The target is a DUF4174 domain-containing protein from an unclassified Congregibacter.

Target sequence: MKKFLFALLSICVAATVSAQNSDLLTDLHELRWEYRILVVNEPEAPQELIVRLQDNAEALNERRLAWFMISGNELRSNYVGPVANELRNNILLRLDPAVNDVILMGLDGGVKARGDEIDLEALYGTIDAMPMRRSELRK

Starting binder sequence: MKVKLAGLDANLIISKDDSLFQFRFKVKKITAELLDKIEEDAKEIASKYLGYKVSGIVQFAPDKKSKEYVLNLYPEPTGEPL

Co-folded model of the target and the binder:
């Protein structure tokens, strides 16, 4: 009786914990192992950059790249899953104000490159050299 | 519901809790000027609906299945009046 009850309790607790975190993106670390991440902080011409990224959407999506752009009090992204309002502030907490305007994070959540502006060909080259990317291409 | 964004026909869906304004529209070519006007009009529509001046999170991506662009606005008050 007690052993069976403890097993049932453990299963219920595990299930409720899993359900708790499934709906809203609140912090970029939640995208690990699903997306590579490009963070762009206060670019000079944000709408021109968005159009350039959108024009390259197929190449970016094939590399599983989600981009997040901070501009003023707003956050812009190609990520279309559900998000929480605190996402922008949590991204800002990850940025060092003395650090570069552009950060690339790999699937493992580690910072792989930093820069002042986006060069799409350099971005593709950096991503394509990553071990997990090379593994994707062998499939 | 049908709305206009920068003179384009768009379909608007508002979530039950008013936390998401999803706009769908077709355009052959997007430019920075057009996207600025689309966002302005989307925020104005949301502001009139909510009764406060809107900022927040803007998601923008193509939907390959419908061949539309999707613009999602998660509104936040600016703290400024209308």
């Amino acid at each position: 009786m007690k052993k069976f009850l403890f097993a049932l309790l453990s299963i219920c607790v595990a299930a409720t914990v899993s359900a708790q975190n499934s709906d809203l993106l609140t912090d970029l670390h939640e995208l690990r192992w699903e997306y590579r991440i490009l963070v762009v902080n206060e670019p000079e011409a944000p709408q021109e950059l968005i159009v350039r990224l959108q024009d390259n959407a197929e190449a970016l999506n094939e590399r599983r790249l989600a981009w997040f752009m901070i501009s003023g009090n707003e956050l812009r992204s190609n990520y279309v899953g559900p998000v929480a309002n605190e996402l922008r502030n949590n991204i800002l907490l990850r940025l060092d104000p003395a650090v570069n305007d552009v950060i690339l994070m790999g699937l493992d959540g580690g910072v792989k490159a930093r820069g002042d502006e986006i060069d799409l060909e350099a971005l593709y080259g950096t991503i394509d050299a990553m071990p997990m990317r090379r593994s994707e291409l062998r499939k | 519901m049908k709305v206009k964004l920068a003179g384009l026909d768009a379909n608007l869906i508002i979530s039950k809790d008013d936390s998401l304004f999803q706009f769908r529209f077709k355009v052959k070519k997007i430019t920075a000027e057009l996207l600025d006007k689309i966002e302005e009009d989307a925020k104005e529509i949301a502001s009139k609906y909510l009764g406060y001046k809107v900022s927040g999170i803007v998601q923008f991506a193509p939907d390959k299945k419908s061949k539309e662009y999707v613009l999602n606005l998660y509104p936040e008050p600016t703290g400024e009046p209308l």

All structures and outcomes here are computed rather than measured, and real binding may differ.

## Round 1: Q59H

Q59H versus the starting sequence: a large advantage to the start in predicted binding. On binder strand 4, Q59 hydrogen-bonds to the backbone of target Y79 and G81 and lies against Y79 and V80. With histidine, the binder cannot be placed reliably, perhaps because the ring cannot reproduce the reach of glutamine's amide.

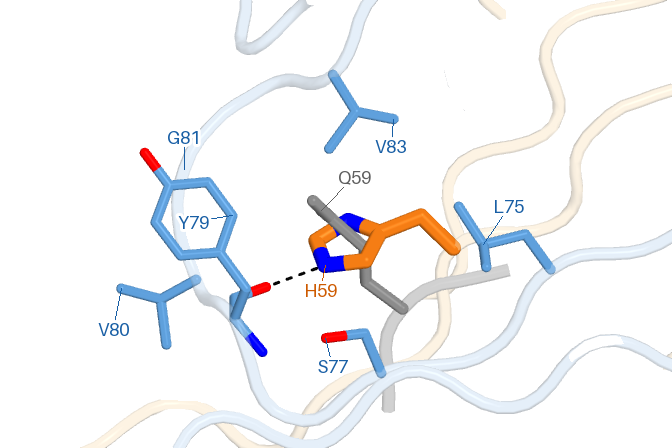
Q59H, with the old side chain gray, the new one orange, and target residues including Y79, V80 and G81 blue. Each close-up shows one of several predicted models, with close polar atoms joined by dashes; a bond that most other predictions lack is treated as absent in the text.

## Round 2: A61P

Here is the call for A61P: predicted binding is sharply down. Strand 4's A61 grazes target N78 and V80, whereas proline settles against V80 and binder F60 gains packing. These contacts do not explain the loss, though proline may strain the strand's backbone.

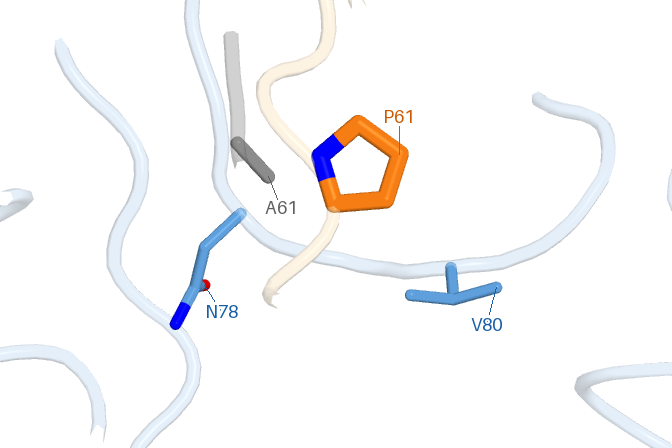
A61P beside target N78 and V80.

## Round 3: N72D

A note on N72D: it greatly weakens predicted affinity. On strand 5, N72 only brushes target V80. Aspartate holds no steady contact, and binder Q59 loses its packing against target Y79 and V80. A negative charge may be unwelcome beside this loop's backbone carbonyls.

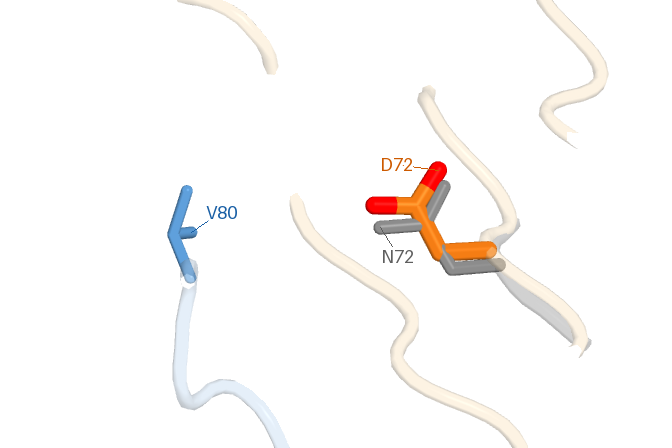
N72D near target V80.

## Round 4: L35Q

L35Q against the parent sequence, still the starting design: the prediction strongly favors the parent. L35, on binder helix 1, rests against Q47 and I50 of a target helix. Glutamine leaves no dependable model of the complex, suggesting that this patch needs a nonpolar partner.

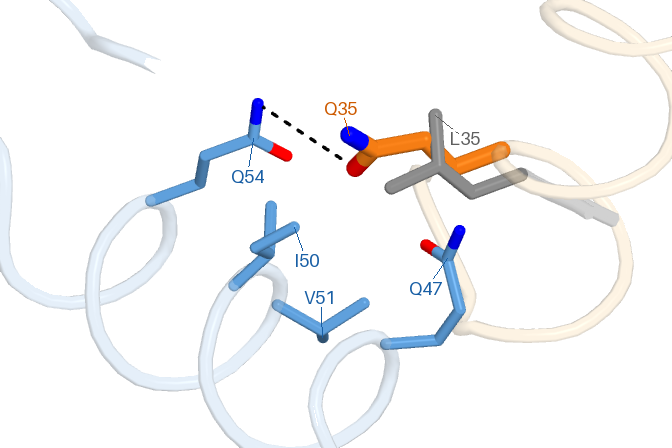
L35Q facing target Q47, I50, V51 and Q54.

## Round 5: L35M

The call for L35M is that predicted binding falls steeply. Methionine keeps the position nonpolar, but loses leucine's contact with target I50 and only skims Q47. Taken with L35Q, this suggests that leucine's branched shape matters as well as its hydrophobicity.

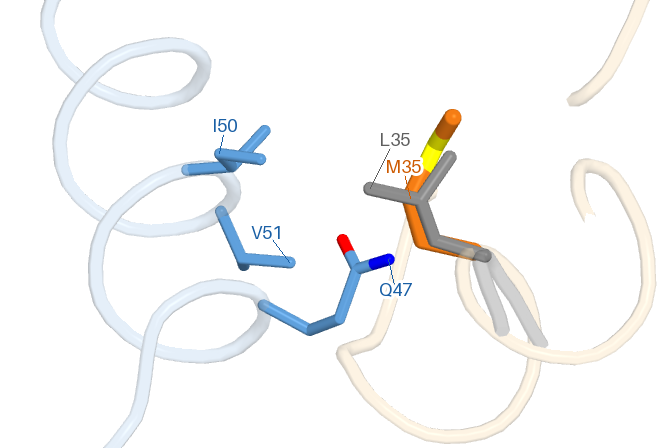
L35M facing target Q47, I50 and V51.

## Round 6: A32L

As for A32L, it is expected to weaken affinity severely. Helix 1's A32 sits against target Q47 and E48. Leucine keeps both and reaches V51, while binder Y69 loses target Q54. The extra bulk may disturb how the helix seats, despite the added contact.

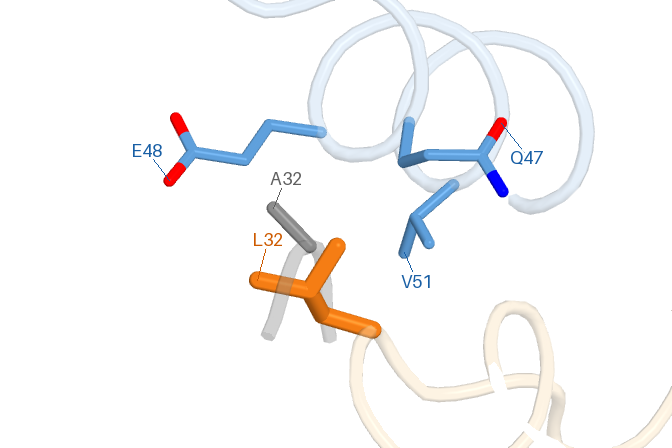
A32L against target Q47, E48 and V51.

## Round 7: S55K

S55K versus the parent sequence: a tie in modelled binding. This binder loop position trades a hydrogen bond to target E74 for packing against N73 and E74, with no salt bridge appearing. The exchange seems to be even, and serine stays.

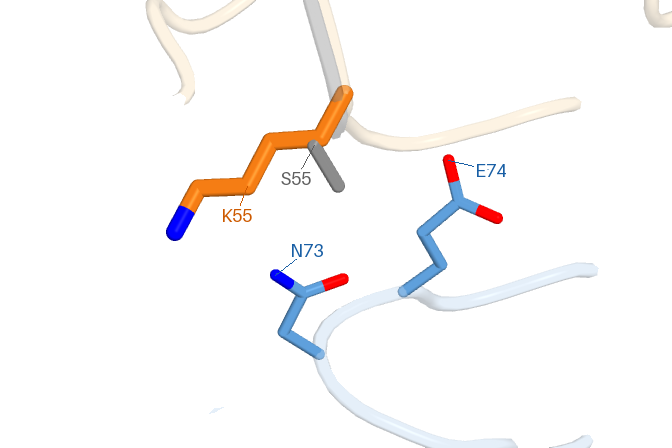
S55K beside target N73 and E74.

## Round 8: Y74T

Here is the call for Y74T: predicted binding is up. The tyrosine on binder strand 5 leans on target V83, while threonine only grazes V83 and N85. However, binder Q59 now reaches target V83, binder N72 hydrogen-bonds to the target's V80 backbone, and the backbone of binder P75 bonds to target N85. Removing the ring probably lets the target loop settle closer. Y74T joins the parent sequence.

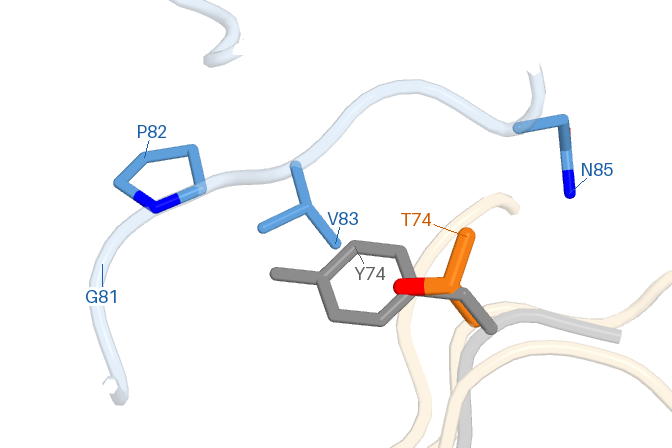
Y74T near target G81, P82, V83 and N85.

## Round 9: K43A

A note on K43A: it greatly reduces computed affinity. On helix 1, K43 forms a salt bridge with target E74, although it also lies near the positive R76. Alanine engages neither, and the hydrogen bonds from binder S55 and G56 to target E74 and L75 disappear too. The bridge seems to secure this whole corner, outweighing any repulsion.

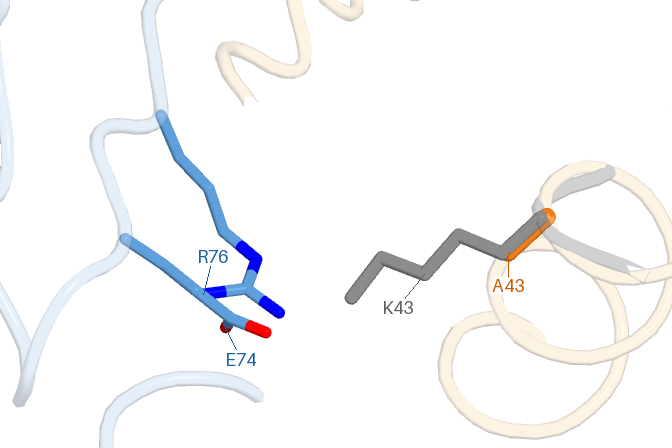
K43A with target E74 and R76.

## Round 10: Q59A

Q59A against the parent sequence: a wide predicted advantage to the parent. Alanine touches target S77 and V80 but cannot supply glutamine's hydrogen bonds to the Y79 and G81 backbone. Binder G56 also loses its bond to target L75. With histidine faring badly too, the long amide side chain appears to be what counts.

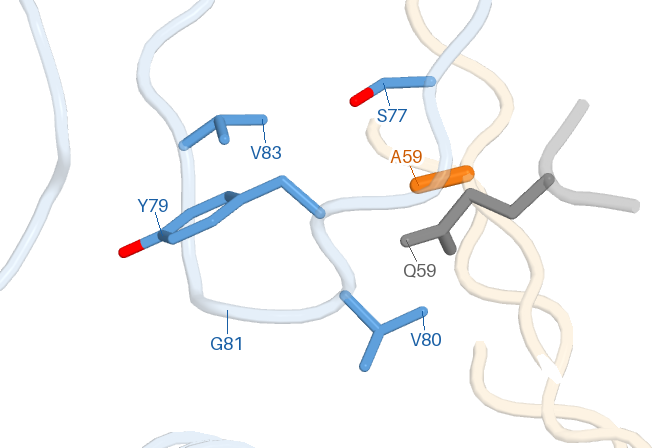
Q59A among target S77, Y79, V80, G81 and V83.

## Round 11: N72S

For N72S, predicted binding is flat, and asparagine stays. Serine loses the hydrogen bond to target V80, and binder Q59 loses packing on target Y79 and V80, so these contacts look dispensable. That points toward charge as the trouble with N72D, although that mutation was made before Y74T.

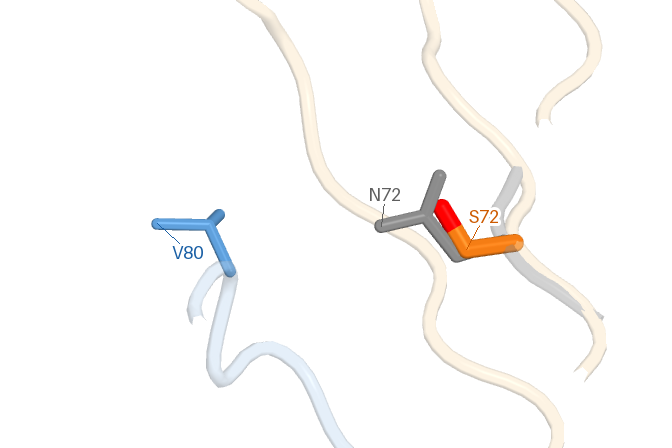
N72S near target V80.

## Round 12: I57V

As for I57V, it weakens predicted affinity. Both residues pack from strand 4 against target L75 and V83, but with valine, binder N72 loses its bond to target V80. Since that bond seems expendable, the likelier cause is a hydrophobic patch less well filled by one fewer carbon.

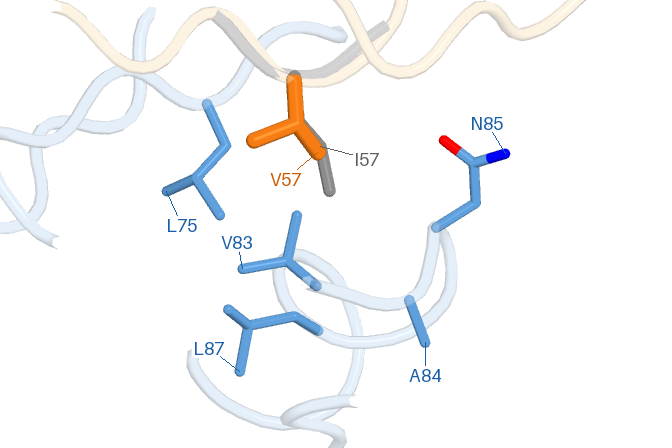
I57V with target L75, V83, A84, N85 and L87.

## Round 13: G56A

G56A versus the parent sequence: modelled binding favors the parent. In the loop before strand 4, G56 pairs backbone to backbone with target L75. Alanine's backbone bonds to target E74 instead, and binder S55 loses its own bond there. Glycine's conformational freedom may be needed to start the strand pairing.

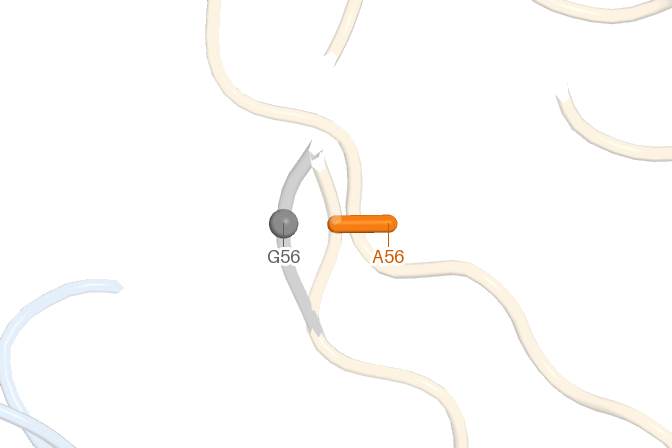
G56A, with no target residue close enough to be drawn.

## Round 14: V58Y

The call for V58Y is that predicted binding holds level. On strand 4, V58 makes backbone hydrogen bonds with target L75 and S77. Tyrosine keeps them and adds packing against target E74 and R76, while binder Q59 loses target Y79. The ring's bulk may offset its new contacts, and it is not carried forward.

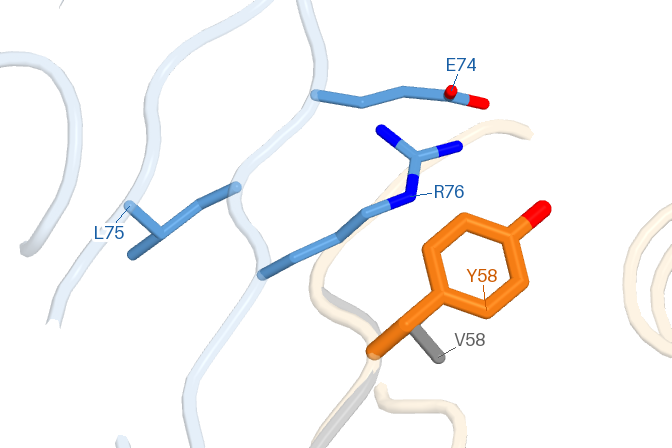
V58Y alongside target E74, L75 and R76.

## Round 15: V58L

A note on V58L: it improves predicted affinity. Leucine preserves both backbone pairings and lies against target R76, this time without costing binder Q59 any contact. It plausibly covers the arginine's aliphatic stem, reaching farther than valine with less bulk than tyrosine. V58L joins Y74T in the parent sequence.

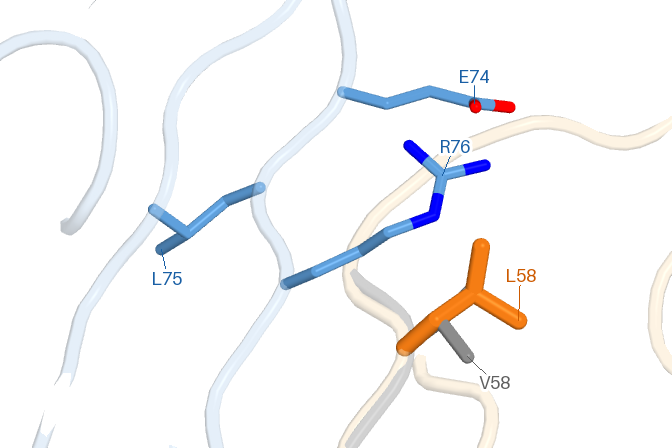
V58L alongside target E74, L75 and R76.

## Round 16: F60N

F60N against the parent sequence: the predicted advantage goes to the parent. Strand 4's F60 rests on target Q54, bonds to it through the backbone, and pairs with target S77. Asparagine retains only the S77 pairing, and binder Q59 and A61 lose target Y79 and N78, respectively. The ring probably helps seat the strand against the target helix.

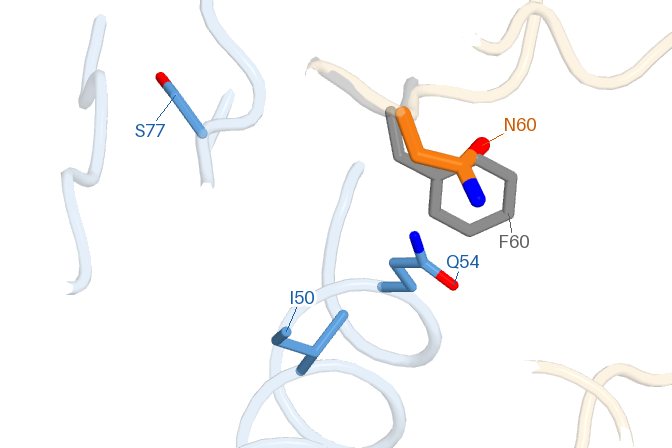
F60N with target I50, Q54 and S77.

## Round 17: P62F

Here is the call for P62F: expected binding is about unchanged. In this parent, strand 4's P62 only brushes target Q54 and A57, and phenylalanine merely grazes Q54. Binder Y69 gains packing while Q59, F60 and A61 each lose a contact. The position seems peripheral, and proline stays.

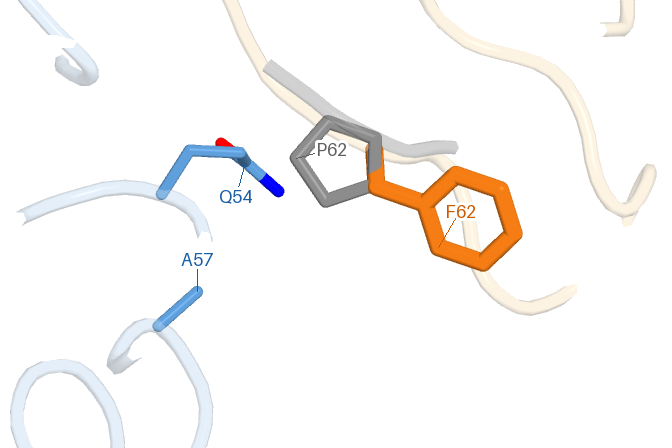
P62F near target Q54 and A57.

## The final design

The best design carries V58L and Y74T. It is predicted to bind far better than the start, with a confidently modelled interface.

Final sequence: MKVKLAGLDANLIISKDDSLFQFRFKVKKITAELLDKIEEDAKEIASKYLGYKVSGILQFAPDKKSKEYVLNLTPEPTGEPL

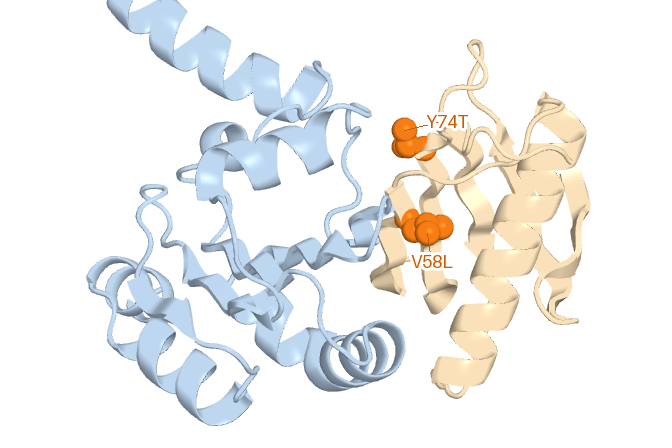
The whole final complex, with the target pale blue, the binder pale orange, and the V58L and Y74T side chains as orange spheres.

## What this target wants

The predictions favor a binder that pairs edge to edge with the target strand at L75 and S77, through the backbone of binder positions 56, 58 and 60. Along that stretch they prefer flexible glycine at 56, isoleucine at 57 against target L75 and V83, and leucine at 58 over target R76. Glutamine at 59 supplies hydrogen bonds to the target loop, and phenylalanine at 60 covers target Q54.

On binder helix 1, they favor small A32 and branched, nonpolar L35 against the target helix, with positive K43 opposite target E74. Binder D36 and E39 hydrogen-bond to target Q47, and E39 bridges to target R76, though neither was mutated. At binder position 74, compact threonine is preferred to tyrosine, while positions 55 and 62 tolerate the one replacement tried at each.

The predictions argue against proline at binder position 61, aspartate at 72, extra bulk at 32, and even conservative swaps such as L35M and I57V. They do not consistently reward added contacts, so a side chain is best judged by how well it lets its neighbors fit too.